A nanobody at an acidic helix end of a phage integrase domain

How does a binder grip a surface where acidic side chains and exposed backbone sit beside hydrophobic residues? The polar groups need partners to replace the water they give up, while the nonpolar ones need close cover. That is the problem at this site on our target, a phage integrase N-terminal SAM-like domain-containing protein from Lactobacillales.

Here is the target: MQLEQLVKEYLLELKLENYSKRTIETYRQHINKFISFYKEEIDTDLDIDNISKIHYKLFISQLLDNSLRATYINAILKSNKALWNYLVLERVLKTSPMDSIKLLKEDKQTLTTFKQGNKEYVKCLENGHLFRC

And here is the starting nanobody: QVQLVESGGGLVQAEGSLRLSCLVSGDIFSVVAMGWYRQAPGKQREFVARIPLKSPPKYADSVRGRFTISKDNSKKTLYLQMGSLQPEDTAVYYCRLLKLSRYWGQGTQVTVSS

Predicted complex (target, then binder):
């Protein structure tokens, strides 16, 4: 079974479950990042039986090498995990290639932002409180 | 973490044959695409051959029919069988895992005398 066709079916299921157009497009873009990586680095044949956890580890390594932030990488991973979980629930696969893929640790920052008059200060707090970076 | 060791280069007469090897350390050998590139003096590196995970190999037009890419998963070794060698094939040959595009081996010199 080809991953691209299964992604189309998954995104249609999200539409039928009344997810917003914005959410569906976000999922599409995040999943397509993995598909583009796989086509470029592994094979243009996207048979799901050949997709394994090491491909996701290599994908994450590439995203890190491109200096993407952990929060953004984690958003991509969450959308991808949701796809594979759907495919397991639908009995397309017995196990997800992402079952052992952990989200990245997100760095603690003390950079702060607040507005005073028309001037913007940047403030980040530990553990996500009052954070705009 | 992943190391690539090219070997099998040398001096060979025109119309001769040579087989290059690339030993790959690490667990990724059987799950990624692999390729050979070459660089002649004063020229940019150029694509020679690629073997995807499942799809058929692909070759540069200049080597099609003369070169054969293959791999042995049990030995974690990528091969380039080069036949009908010409002086224009003289270059340093590099193996590469496409995922690790910033990582190149040291290469192996192939010199084809006329």
């Amino acid at each position: 079974m080809q991953l691209e066709q299964l992604v189309k079916e998954y995104l249609l299921e999200l539409k039928l479950e009344n997810y917003s157009k914005r959410t569906i497009e976000t999922y599409r873009q995040h999943i397509n990042k993995f598909i583009s990586f796989y086509k470029e680095e592994i094979d243009t044949d996207l048979d799901i039986d050949n997709i394994s956890k090491i491909h996701y580890k290599l994908f994450i390594s590439q995203l890190l090498d491109n200096s993407l932030r952990a929060t953004y990488i984690n958003a991509i991973l969450k959308s991808n995990k949701a796809l594979w979980n759907y495919l397991v629930l639908e009995r397309v696969l017995k196990t997800s290639p992402m079952d052992s893929i952990k989200l990245l640790k997100e760095d603690k920052q003390t950079l702060t932002t607040f507005k005073q008059g028309n001037k913007e200060y940047v403030k980040c707090l530990e553990n996500g409180h009052l954070f705009r970076c | 973490q992943v190391q690539l060791v090219e070997s099998g280069g040398g001096l060979v007469q025109a119309e001769g044959s040579l087989r290059l090897s690339c030993l790959v350390s690490g667990d990724i050998f059987s799950v990624v695409a692999m390729g050979w590139y070459r660089q002649a003096p004063g020229k940019q590196r150029e694509f020679v051959a690629r073997i995807p995970l499942k799809s058929p190999p692909k070759y540069a037009d200049s080597v099609r029919g003369r070169f054969t890419i293959s791999k042995d998963n049990s030995k974690k070794t990528l091969y380039l069988q080069m036949g009908s060698l010409q002086p224009e094939d003289t270059a340093v040959y590099y193996c590469r895992l496409l995922k690790l595009s910033r990582y190149w081996g040291q290469g192996t010199q192939v010199t084809v005398s006329s």

Numbering runs sequentially along each chain, with no antibody scheme. All the structures and binding changes we discuss are computed predictions, not observations.

On the target, a helix ends in Glu40, Glu41 and Ile42, followed by a loop carrying Asp43; Asn50, Ile54, His55 and Leu58 add more helical surface. The nanobody's CDR1 lies against Ile42 and Ile54, its CDR2 gathers around Asp43, and its CDR3 meets Glu41. Each round makes one or more swaps in the best design so far, which we call the template.

Round one is Leu98→Phe, in CDR3. Carrying it, the binder is predicted to attach far less firmly. Leu98 rests against the target's Glu41, and with phenylalanine the complex cannot be placed reliably. Perhaps the rigid ring does not fit where the branched chain does.

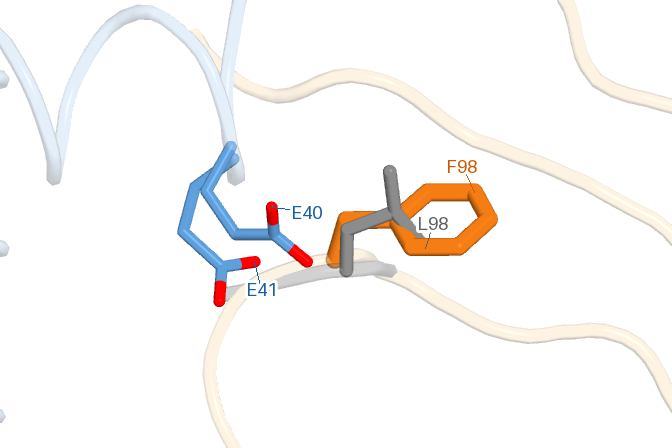
Leu98→Phe overlaid on the template's pose near Glu40 and Glu41, with the old side chain gray, the new one orange and target residues blue. Here and below, any dashes link polar atoms that lie close in one sampled model; the description keeps to bonds found in a majority of the models.

Round two is Ser55→Asn/Leu98→Phe. Relative to the template, this makes a far poorer predicted binder. Ser55, in CDR2, hydrogen-bonds to the target's Asp43 through both backbone and side chain. The variant has no dependable pose, and since Phe98 alone already does badly, we cannot judge asparagine separately.

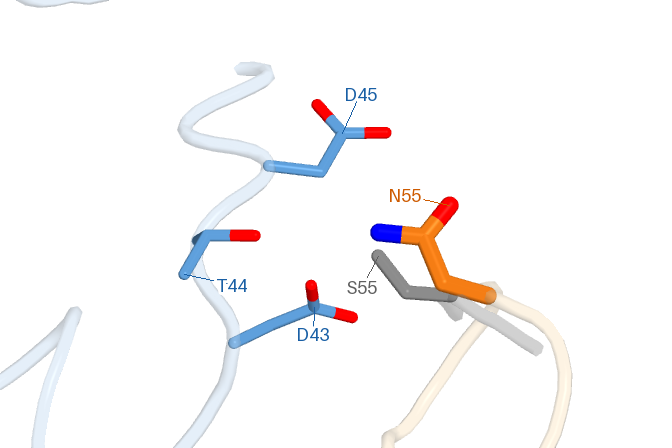
Ser55→Asn overlaid on the template's pose, beside target Asp43, Thr44 and Asp45.

The short version for round three, Ser55→Gln: likely worse binding. No trustworthy pose shows what glutamine touches. It can donate hydrogen bonds, but its longer chain may overshoot the target carboxylate that serine's hydroxyl reaches.

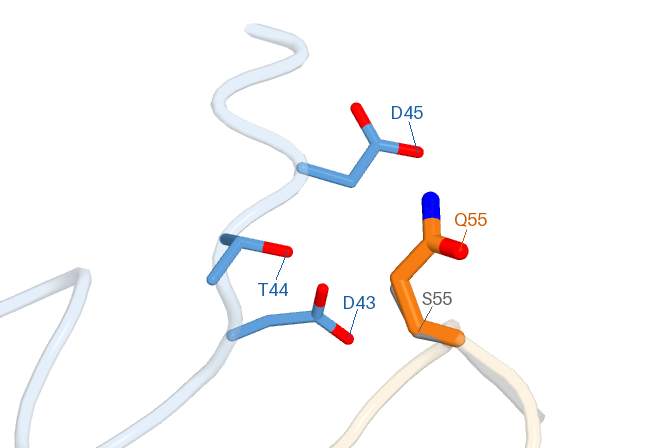
Ser55→Gln with target Asp43, Thr44 and Asp45.

In round four, the Asp27→Met variant's affinity is estimated to be lower than the template's. Asp27, in CDR1, has no lasting contact with the target, and the variant's placement is uncertain, so the contacts offer no explanation. The starting design remains our template.

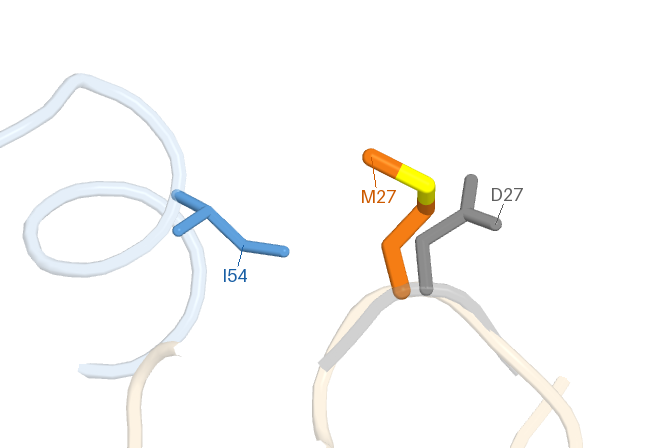
Asp27→Met overlaid on the template's pose, with target Ile54.

Round five brings Ala33→Gln/Leu53→Phe. The modelled interface is plausibly more stable, and this becomes the template. In CDR1, Gln33 keeps alanine's packing against the target's Ile42, adds a backbone-to-backbone hydrogen bond with Glu41, and bonds to the backbone of Glu40, which the binder's Arg50 releases.

In CDR2, Phe53 keeps leucine's packing and backbone bond with target Ile42, loses a backbone bond to Asp43, and now also lies against Asn50 and His55. The broad ring may cover surface that leucine leaves open, but this round alone cannot divide the credit.

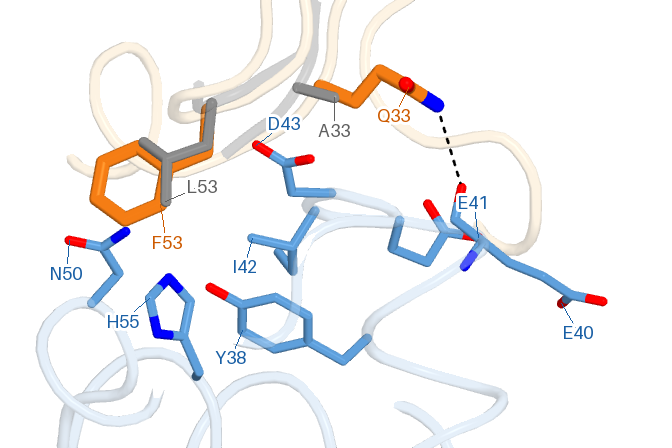
Ala33→Gln/Leu53→Phe among target Glu40, Glu41, Ile42, Asn50 and His55.

Round six is Pro52→Gly, in CDR2. With it, we expect the binder to hold on far less firmly. Proline sits against the target's Asp43, whereas glycine only grazes Ile42 and Asp43. The binder's Gln33 and Phe53 pick up contacts, but Val31 loses its backbone bond to target His55 and Val32 comes off Ile42. Proline probably supplies both packing and a stiffness that positions the loop.

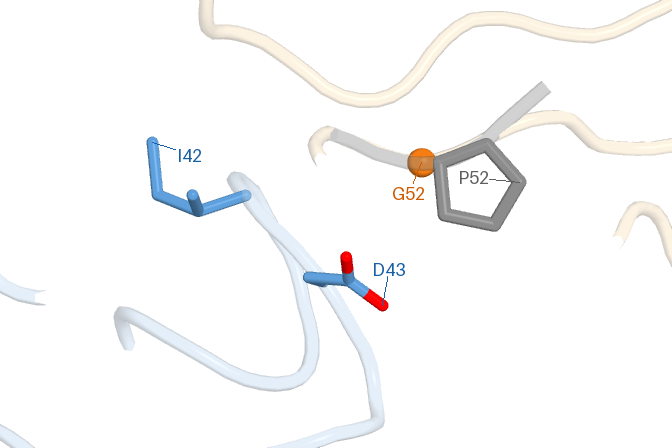
Pro52→Gly beside target Ile42 and Asp43.

In round seven, Gln33→Ile makes a much poorer predicted binder than the template. Isoleucine cannot form glutamine's side-chain bond to target Glu40, and its branch next to the backbone may crowd the approach to Glu41. Without a reliable pose, we cannot tell which matters.

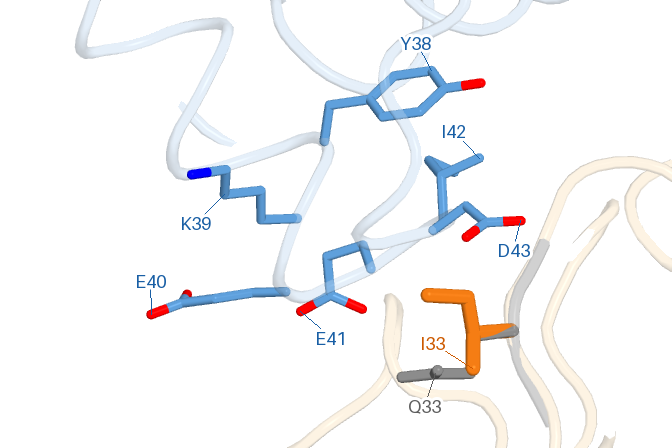
Gln33→Ile overlaid on the template's pose, near target Glu40, Glu41 and Ile42.

Round eight, Val32→Tyr, in short: binding is predicted to be far worse. This CDR1 valine nestles against the target's Ile42, a good match of compact hydrocarbons. The variant settles into no convincing arrangement, possibly because tyrosine is too large for the space.

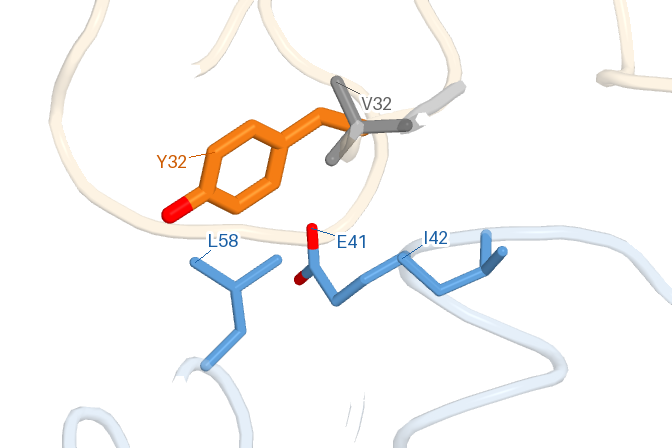
Val32→Tyr overlaid on the template's pose, with target Glu41, Ile42 and Leu58.

Round nine is Phe53→His/Ser101→Arg, and its estimated affinity falls below the template's. His53 retains the bond and packing with target Ile42 but gives up Asn50 and His55. In CDR3, where serine has no steady partner, Arg101 gains a hydrogen bond to target Ser61 and a salt bridge with Asp65. The smaller, more polar ring may cost more than those links return, though neither swap is tested alone.

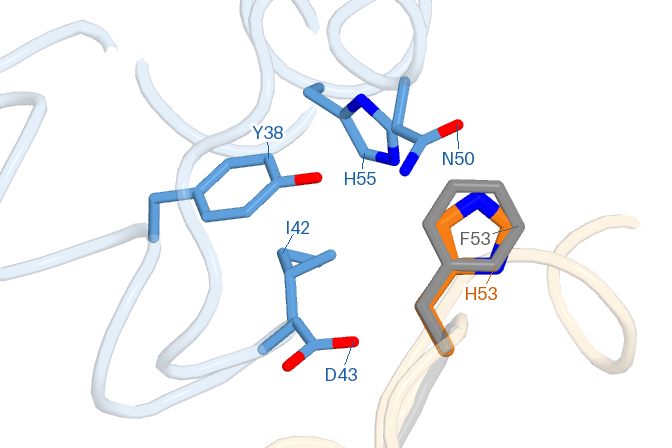
Phe53→His with target Ile42, Asn50 and His55.

After round ten's Lys54→Tyr, the computed interface is plausibly far less stable. Lys54, in CDR2, leans on the target's Asn50 and bonds through its backbone to Asp43. The tyrosine variant cannot be positioned with confidence. A flexible, positive chain may suit this acidic neighborhood better than a stiff, neutral ring.

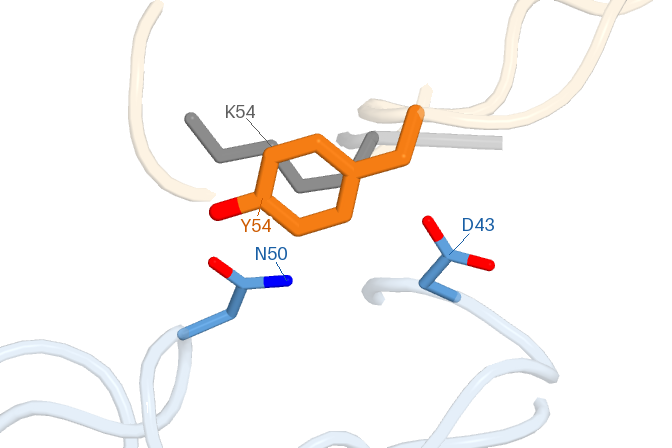
Lys54→Tyr overlaid on the template's pose, beside target Asp43 and Asn50.

Round eleven is Gln33→Ala. Carrying it, the binder is predicted to attach more firmly, and we have a new template, still with Phe53. Alanine keeps the backbone bond with target Glu41 and the packing on Ile42, while the binder's Arg50 regains the backbone of Glu40. So glutamine's side-chain bond is dispensable, and round five's gain points to phenylalanine. It also suggests that isoleucine's trouble here is its shape, since alanine lacks that bond too.

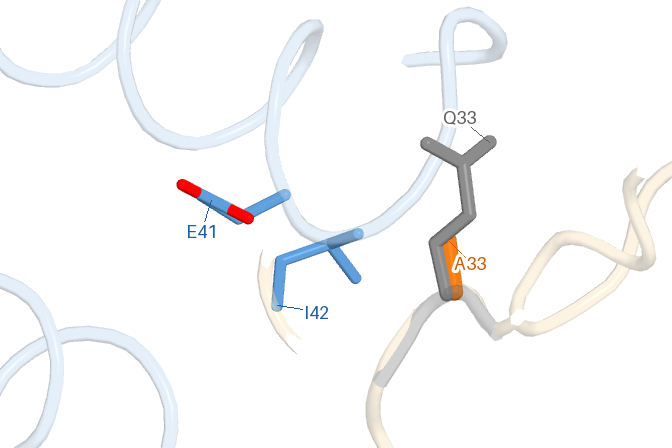
Gln33→Ala beside target Glu41 and Ile42, with the earlier binder overlaid on the new pose.

In round twelve, Asp27→Glu yields a poorer binder than the template, by prediction. The charge is unchanged and neither residue steadily touches the target, so again the contacts leave this position unexplained.

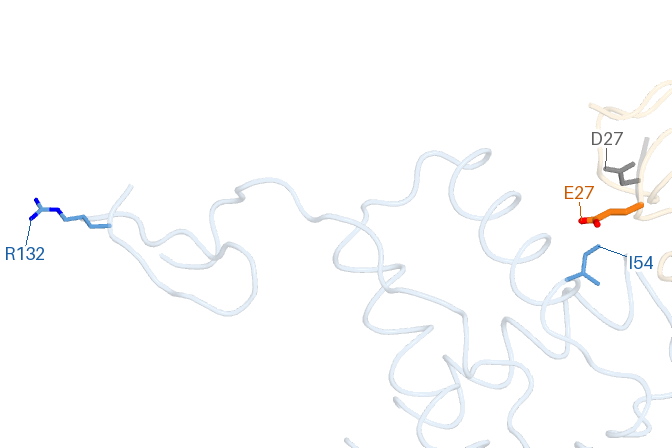
Asp27→Glu with target Ile54 and Arg132.

The short version for round thirteen, Arg50→Tyr: we expect worse binding. Arginine reaches from CDR2 to hydrogen-bond with the backbone of target Glu40, a residue that tyrosine hardly brushes. The pose shifts, and the binder's Leu100 loses its backbone bond to Glu41. Arginine's long reach may help hold the nanobody in register at the helix end.

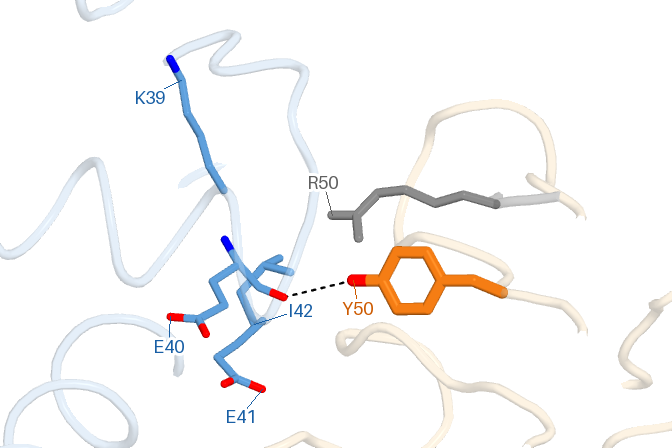
Arg50→Tyr with target Lys39, Glu40, Glu41 and Ile42.

In round fourteen, the Phe53→Pro/Lys58→Gln variant's affinity is estimated to be far below the template's. Pro53 touches target Ile42 and Asp43, but the backbone bond with Ile42 is gone, along with the cover on Asn50 and His55. Contacts appear elsewhere, including binder Ser55 to target Thr44, yet Ala33 loses its bond with Glu41 and Ile28 leaves target Leu58. The binder's position 58 has no steady contact either way. That makes proline, with neither a backbone NH nor an aromatic ring, the likelier cause, though it is not isolated.

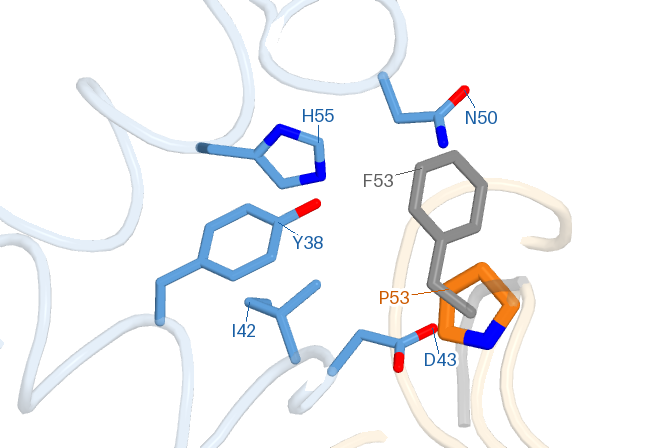
Phe53→Pro among target Ile42, Asp43, Asn50 and His55.

Round fifteen is Pro52→Thr/Phe53→Tyr, after which the modelled interface is plausibly much less stable. Thr52 still rests on target Asp43 and adds a hydrogen bond to it; Tyr53 keeps Ile42 and His55 but loses Asn50. Meanwhile CDR1 loosens, as Ile28, Val31 and Val32 lose contacts with target Leu58, His55 and Ile42, respectively. The resemblance to round six hints at the missing proline, but tyrosine's hydroxyl may contribute.

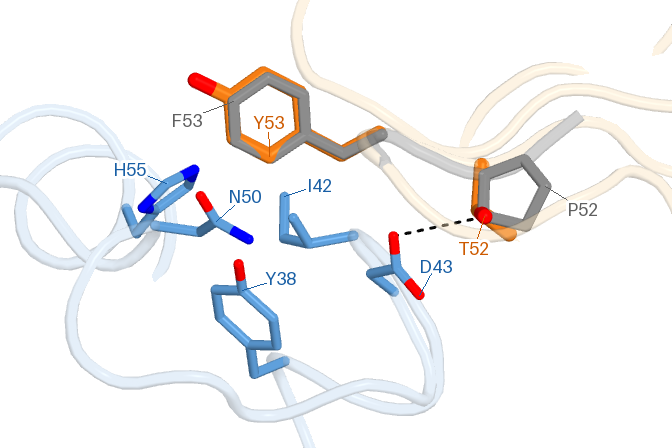
Pro52→Thr/Phe53→Tyr with target Ile42, Asp43, Asn50 and His55.

The best design overall is the template from round eleven: QVQLVESGGGLVQAEGSLRLSCLVSGDIFSVVAMGWYRQAPGKQREFVARIPFKSPPKYADSVRGRFTISKDNSKKTLYLQMGSLQPEDTAVYYCRLLKLSRYWGQGTQVTVSS

It differs from the start only by Leu53→Phe, yet it is predicted to bind far better, with moderate confidence in the modelled interface.

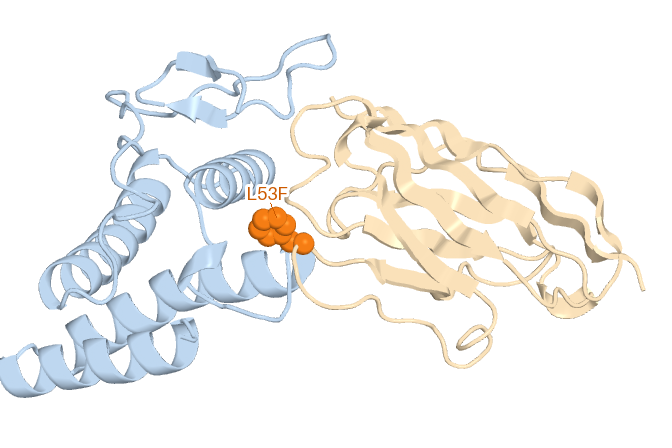
The final complex, with the target pale blue, the binder pale orange and the Leu53→Phe side chain as orange spheres.

So what does this target want? The predictions favor a binder that hydrogen-bonds to the helix end and surrounds Ile42. At binder position 53 they favor phenylalanine, a nonpolar ring spanning target Ile42, Asn50 and His55 while its backbone stays bonded. Around it they favor compact Val32 and Ala33, rigid Pro52 and the short hydroxyl of Ser55 at target Asp43, flexible Lys54 at Asn50, and long Arg50 reaching the backbone of Glu40. In CDR3, Leu98, Lys99 and Leu100 cover the target's Glu40 and Glu41, with the lysine forming a salt bridge to Glu40.

They argue against added bulk at binder positions 32, 33, 55 and 98, against tyrosine in place of Arg50 or Lys54, against removing Pro52 and, for reasons the contacts do not show, against changing Asp27. They also caution against counting on an extra hydrogen bond or salt bridge when the fit around the target's Ile42 is disturbed.